Engineer: Which surface of the chaperone NapD from Endozoicomonas montiporae does our nanobody cover? Here are the sequences.

Target: MKHSTIDPVNDKAFTIAGLVVHTLPGCSASVADTLNGFAGVEVHQADPTGKLVVTVEEQAGEKTMIDTISRINQTQGVMSAALVYSHQGTED

Starting nanobody: QVQLVESGGGLVQVGGSLRLSCVVSGSDFDIYIMGWYRQAPGKRREMVADILPFGRTFYAGSVKGRFTISRDNAKKTSYLQMNNVKPEDTGVYYCRLEALRDYWGQGTQVTVSS

Predicted complex (target, then binder):
């Protein structure tokens, strides 16, 4: 795993991507558990039909978003991962 | 196709309150970011507030503690509650639906008077 040397103490900016992930039938719970283990990834909804609503967060200065989305797409049980938004925010 | 319609603008006294609404049609709503932006005469359009589908919110520093963004996914509606308004809050307020591309409303005028 690569470690960022960027100092986030005075930088509250971040990027969030929203994804809709579709899994194979019966896999939504196990895929959700797997994805929640990825750095910067949070599963917010997981329904029995295989639809997951997922966010991927990337800190300022990091270029991990594309690799993380690719990793999600390659996860066992994932049929597709579609980006639905990408947003920069500032944490207060 | 996709339409965003703002309402609730008007004249409000300094220190008063006003609630803006934005109704979205022609699109899914519950998985997208909603935002409110404003433009004062002679100035660039600026971010006021954003709300993510899961309720996480972000505010411009100038409105934090005074304005609250919210959403009702069942009604496909975003709200901006404006409290303790100041003269510098005067401008045209636009709602924004953020997906892979942005969709904007036509804007609603808010005028703060003393």
């Amino acid at each position: 795993m690569k470690h960022s040397t960027i100092d986030p103490v005075n930088d509250k900016a971040f990027t969030i991507a929203g994804l809709v992930v579709h899994t194979l039938p019966g896999c939504s719970a196990s895929v959700a558990d797997t994805l929640n283990g990825f750095a910067g990834v949070e599963v917010h909804q997981a329904d029995p039909t295989g639809k997951l609503v997922v966010t991927v967060e990337e800190q300022a200065g990091e270029k991990t978003m594309i690799d993380t989305i690719s990793r999600i797409n390659q996860t066992q049980g994932v049929m597709s991962a579609a980006l639905v938004y990408s947003h920069q925010g500032t944490e207060d | 196709q996709v339409q965003l319609v703002e309402s609730g603008g008007g004249l409000v006294q300094v220190g008063g309150s006003l609630r803006l609404s934005c109704v979205v049609s022609g699109s899914d709503f519950d998985i997208y970011i909603m935002g409110w932006y404003r433009q004062a005469p002679g100035k660039r359009r600026e971010m006021v507030a954003d709300i993510l589908p899961f309720g996480r919110t972000f505010y411009a520093g100038s409105v934090k503690g005074r304005f609250t963004i919210s959403r009702d996914n069942a009604k496909k509606t975003s709200y901006l509650q404006m409290n303790n308004v100041k003269p510098e809050d005067t401008g045209v307020y636009y709602c924004r639906l953020e997906a892979l591309r942005d969709y904007w409303g036509q804007g609603t005028q808010v005028t703060v008077s003393s």

Analyst: A face made mostly of beta strands, plus the tail of the chain. All structures and outcomes here are computed; none comes from an experiment. Numbering runs straight along each chain, without an antibody scheme.

Engineer: Each swap goes into the template, our best nanobody so far. How does a design with I31→S and Y32→T in CDR1 rank?

Analyst: The starting nanobody has no dependable pose, so its contacts are unknown. The design is predicted to rank below it. Both swaps trade nonpolar bulk for a small hydroxyl side chain, and neither can be blamed alone.

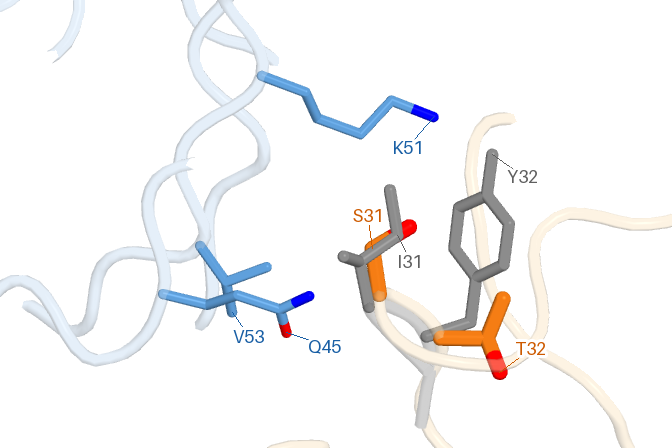
I31→S and Y32→T with target Q45, K51 and V53, the old binder overlaid on the new pose; old side chains are gray, new ones orange and target residues blue. Throughout, dashed lines are the polar contacts of just the one model drawn; the text counts only contacts that most of the models share.

Engineer: Would I33→T, also in CDR1, bind better or worse?

Analyst: Worse, by prediction, and still without a reliable pose. Threonine keeps the branching but is smaller and more polar, so hydrophobic surface may matter.

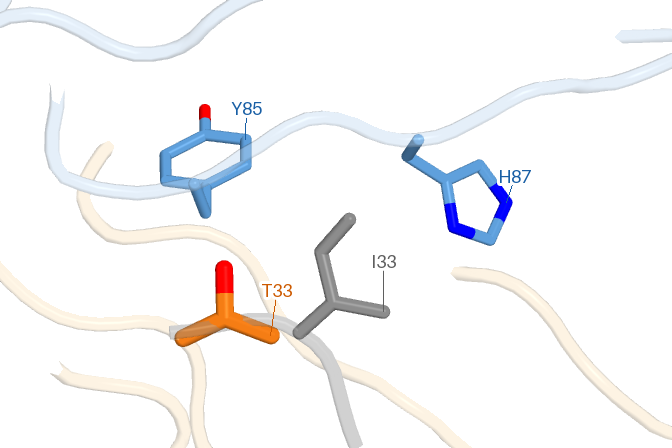
I33→T with target Y85 and H87.

Engineer: Which way does affinity move with L52→A in CDR2?

Analyst: Predicted affinity falls. No contacts can be assigned, but a lone methyl may leave leucine's space unfilled.

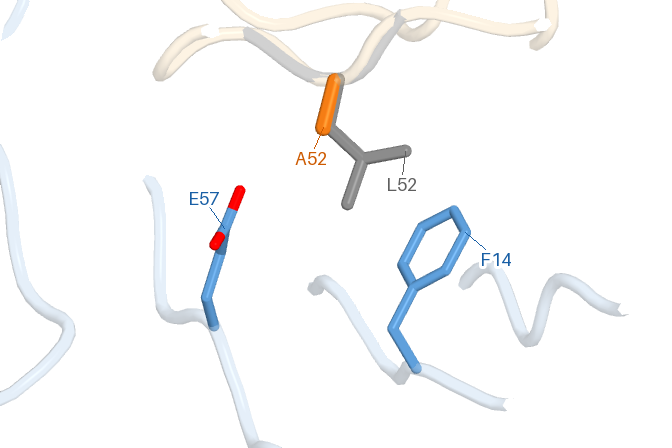
L52→A with target F14 and E57, the old binder overlaid on the new pose.

Engineer: Tell me how I33→G fares.

Analyst: It is expected to bind worse. Glycine removes the side chain and loosens the backbone, either of which could hurt.

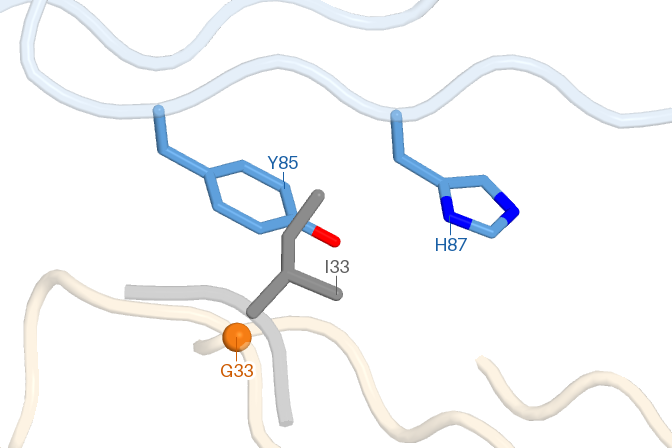
I33→G with target Y85 and H87.

Engineer: Where does D50→H in CDR2 rank?

Analyst: Below the template in the predictions. A small acid becomes a larger, mostly neutral ring; with the pose unresolved, I can't separate charge from size.

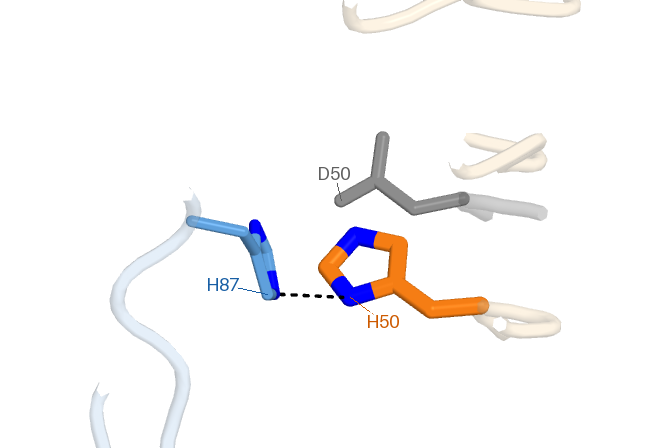
D50→H with target H87.

Engineer: Is E98→S in CDR3 better or worse?

Analyst: Neither; modelled binding is about the same. The long acidic side chain seems dispensable in this template, which stays unchanged.

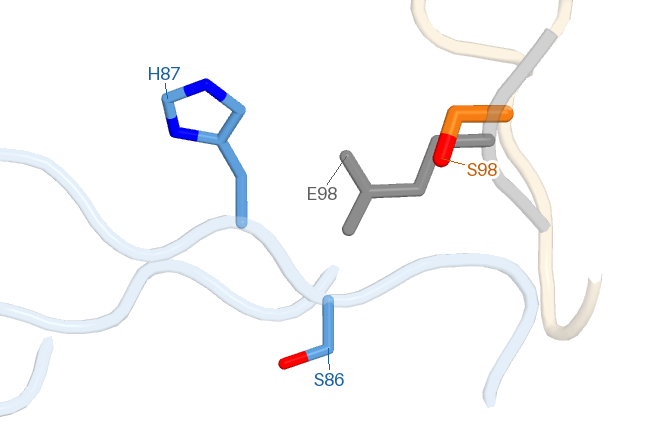
E98→S with target S86 and H87.

Engineer: What happens to affinity with I31→F plus F58→N in CDR2?

Analyst: It is predicted to drop. CDR1 gains an aromatic ring while CDR2 loses one, and no trustworthy pose tells us which matters.

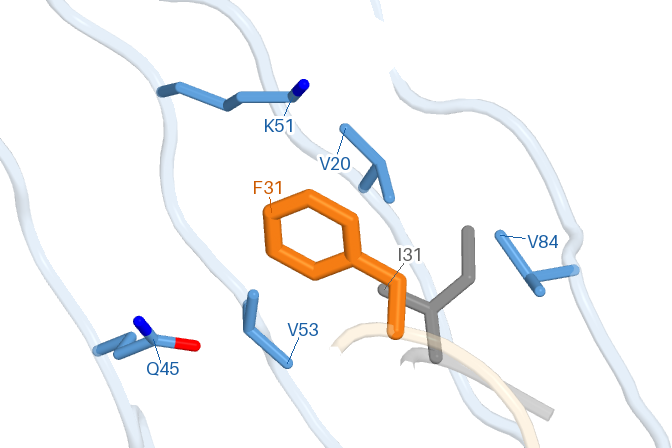
I31→F with target V20, Q45, K51, V53 and V84.

Engineer: Tell me where I33→W leaves us.

Analyst: With worse computed binding. Larger and smaller replacements both lose, suggesting that isoleucine's particular shape fits.

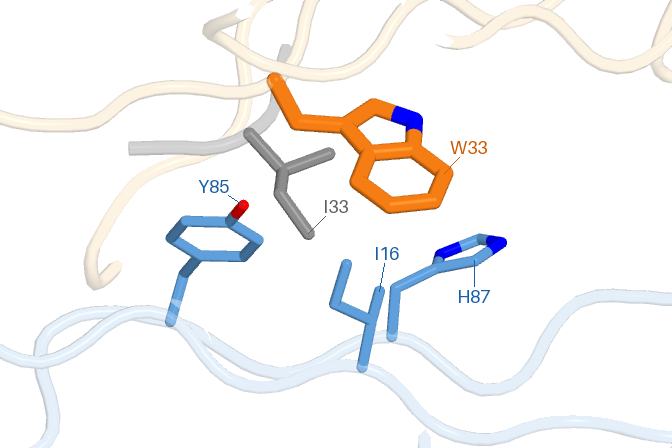
I33→W with target I16, Y85 and H87.

Engineer: How does L52→Y rank?

Analyst: It is predicted to fall below the template. The docking remains uncertain, but a flat ring may fit no better than an undersized alanine.

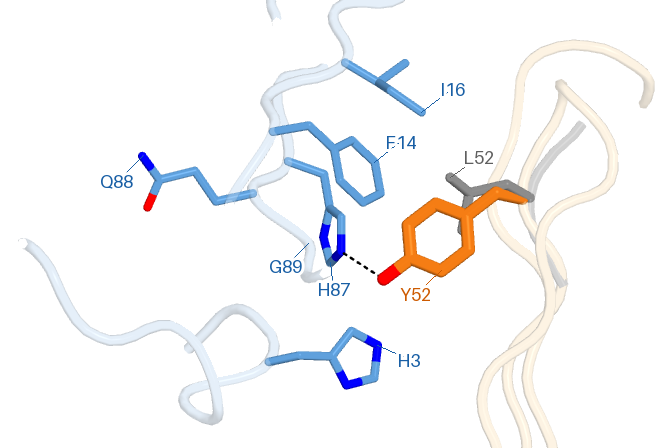
L52→Y with target F14, I16 and H87, the old binder overlaid on the new pose.

Engineer: Would I33→D with L52→N bind better or worse?

Analyst: The prediction is worse. Two hydrophobic side chains turn polar, and such groups are costly to bury, though their separate effects are unknown.

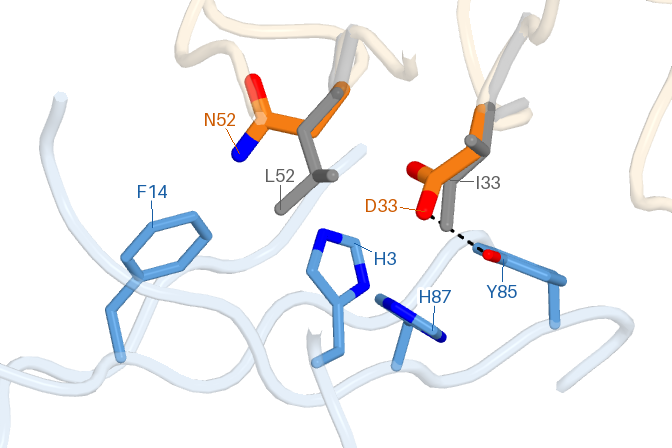
I33→D and L52→N with target F14, Y85 and H87, the old binder overlaid on the new pose.

Engineer: Which direction do E98→T and L100→W take CDR3?

Analyst: Toward lower predicted affinity. Serine is tolerated at 98, which makes bulky tryptophan a suspect, but neither swap appears alone.

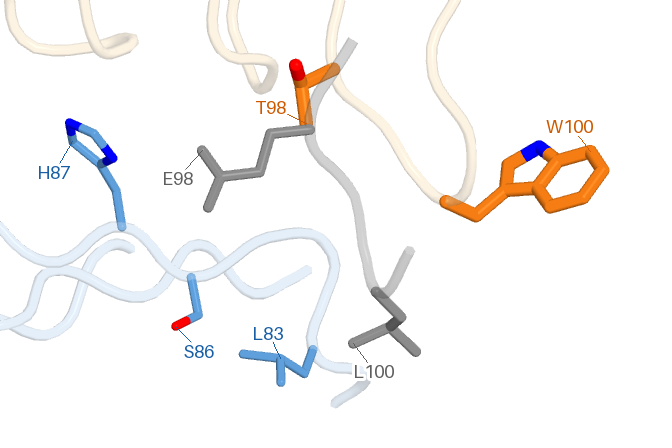
E98→T and L100→W with target L83, S86 and H87.

Engineer: Tell me about F58→T by itself.

Analyst: F58 has no assignable partners. The design is predicted to bind far better and becomes the template. A credible pose now emerges, with T58 resting against target F14. Perhaps the ring obstructs docking; the earlier asparagine also removes it, but I31→F could mask any benefit there.

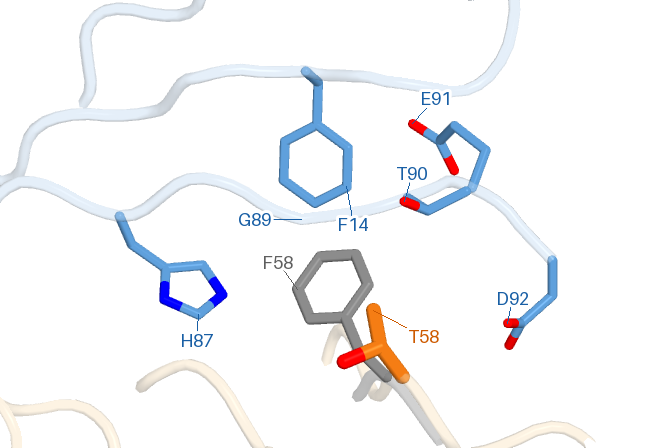
F58→T with target F14, H87, E91 and D92.

Engineer: How do T57→I in CDR2 and L100→I rank together?

Analyst: Binder T57 only grazes target D92. L100 lies against target L83 and V84, with a backbone-to-backbone hydrogen bond to V84. The pair is predicted to rank above the template, and both carry forward. The isoleucines keep the same contacts, so those don't explain the gain. Isoleucine's preference for extended backbone might help.

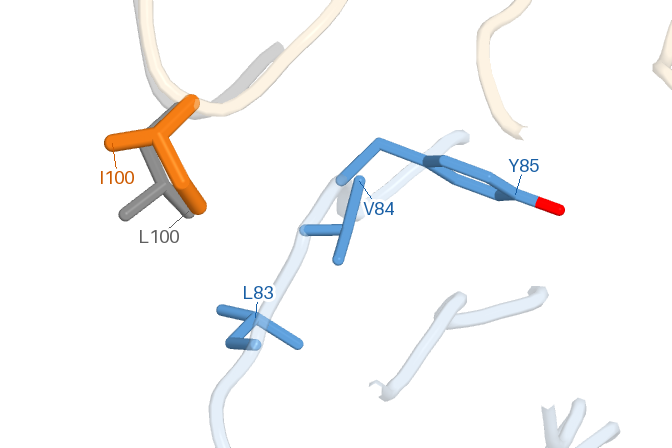
L100→I with target L83, V84 and Y85.

Engineer: Is A99→S in CDR3 better or worse?

Analyst: A99 brushes target V84 and Y85. Predicted binding is about equal, so alanine stays. Serine brushes the same pair, its hydroxyl apparently adding little at this marginal contact.

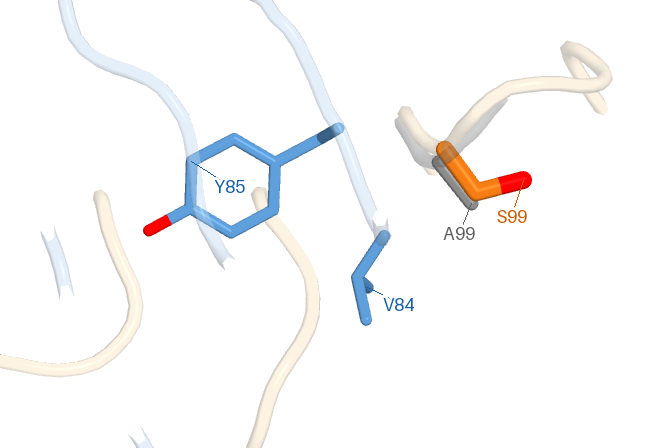
A99→S with target V84 and Y85.

Engineer: Which way does affinity go if we revert I57→T?

Analyst: I57 just reaches target D92. Computed affinity goes down, so isoleucine contributes and is kept. Threonine makes the same faint contact, while binder T58 regains its packing on target F14 and binder L52 loses target H87. Position 57 may act indirectly, by setting how CDR2 sits.

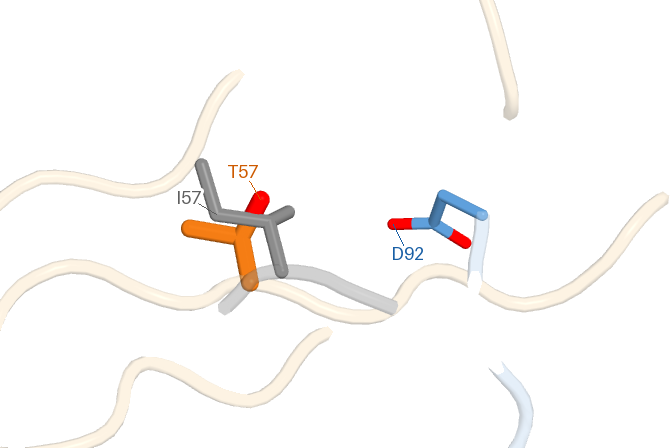
I57→T with target D92.

Engineer: Tell me what Y32→L does.

Analyst: Y32 sits against target V84. The design is expected to bind better and becomes the template. Leucine meets the same valine; a compact aliphatic side chain may nest there more snugly than a ring, though the contacts alone don't show why.

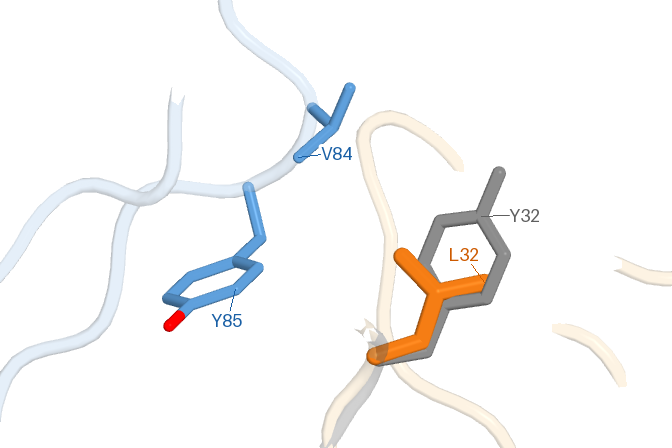
Y32→L with target V84 and Y85.

Engineer: Where does I31→V rank?

Analyst: I31 packs against target V53. The design ranks below the template in predicted binding. Valine still reaches V53, and binder D28 even gains a salt bridge to target K51. Being one carbon shorter probably leaves the hydrophobic contact less well filled.

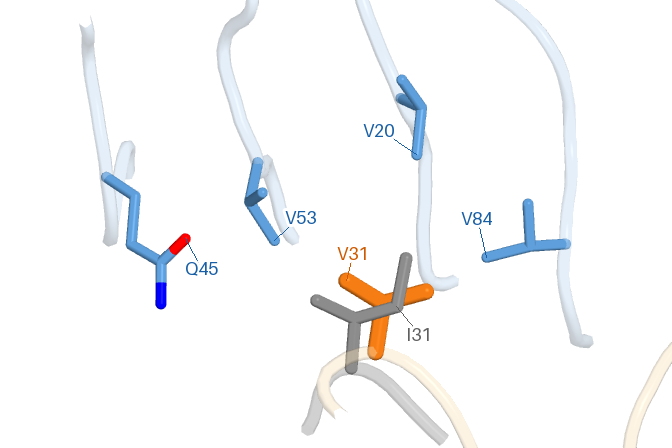
I31→V with target V20, Q45, V53 and V84.

Engineer: Would L52→V bind better or worse?

Analyst: L52 contacts target I16 and H87. The prediction is far worse. Valine keeps both and adds target Y85, but binder F54 loses target T55. Branching nearer the backbone may shift the loop. With alanine and tyrosine also losing, leucine's shape seems to be what counts.

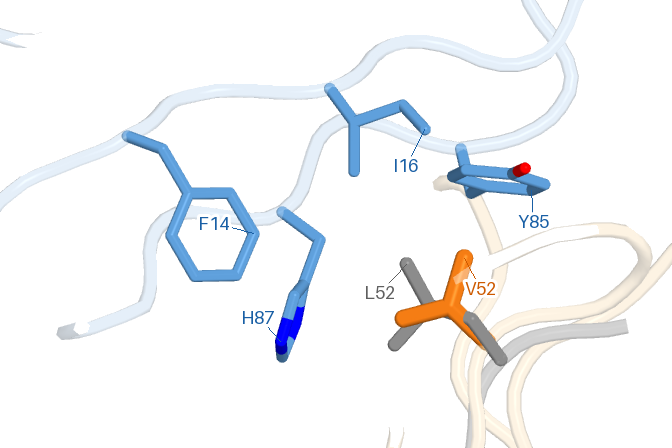
L52→V with target F14, I16, Y85 and H87.

Engineer: Which design is best overall?

Analyst: The one carrying Y32→L, T57→I, F58→T and L100→I. It is predicted to bind far better than the start, with moderate confidence in its interface.

Final nanobody: QVQLVESGGGLVQVGGSLRLSCVVSGSDFDILIMGWYRQAPGKRREMVADILPFGRITYAGSVKGRFTISRDNAKKTSYLQMNNVKPEDTGVYYCRLEAIRDYWGQGTQVTVSS

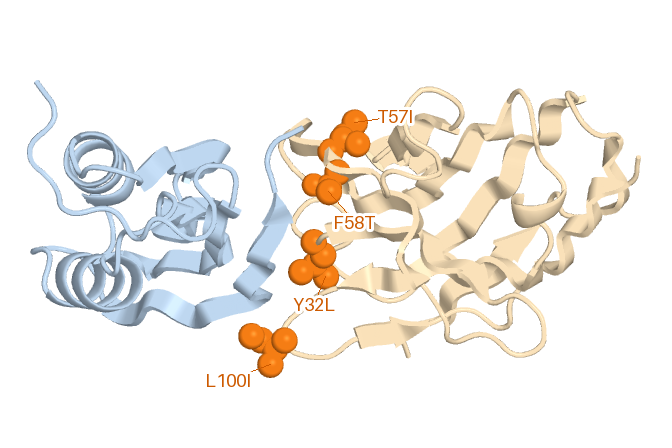
The final complex, with the target pale blue, the binder pale orange and side chains changed from the start as orange spheres.

Engineer: So what does this target want from a binder?

Analyst: The predictions favor closely fitted aliphatic side chains on its strands: binder I31 on target V53, L32 on V84, I33 on Y85 and H87, and L52 on I16 and H87. Binder I100 covers target L83 and V84 and hydrogen-bonds to the V84 backbone. Binder P53 meets target Y85, and F54 covers H44, V53 and T55, though neither is varied here.

Polar contacts complete the modelled interface. Binder D50 touches target H87, and E98 hydrogen-bonds to it, although serine at 98 does about as well in the starting nanobody. Two positive side chains, also never varied, meet the target's acids: R56 forms salt bridges with E57 and E91, and framework K64 with D92.

The predictions also favor isoleucine at binder position 57 and threonine over phenylalanine at 58. They argue against histidine at 50, against trimming I31, and against either shrinking or enlarging I33 and L52.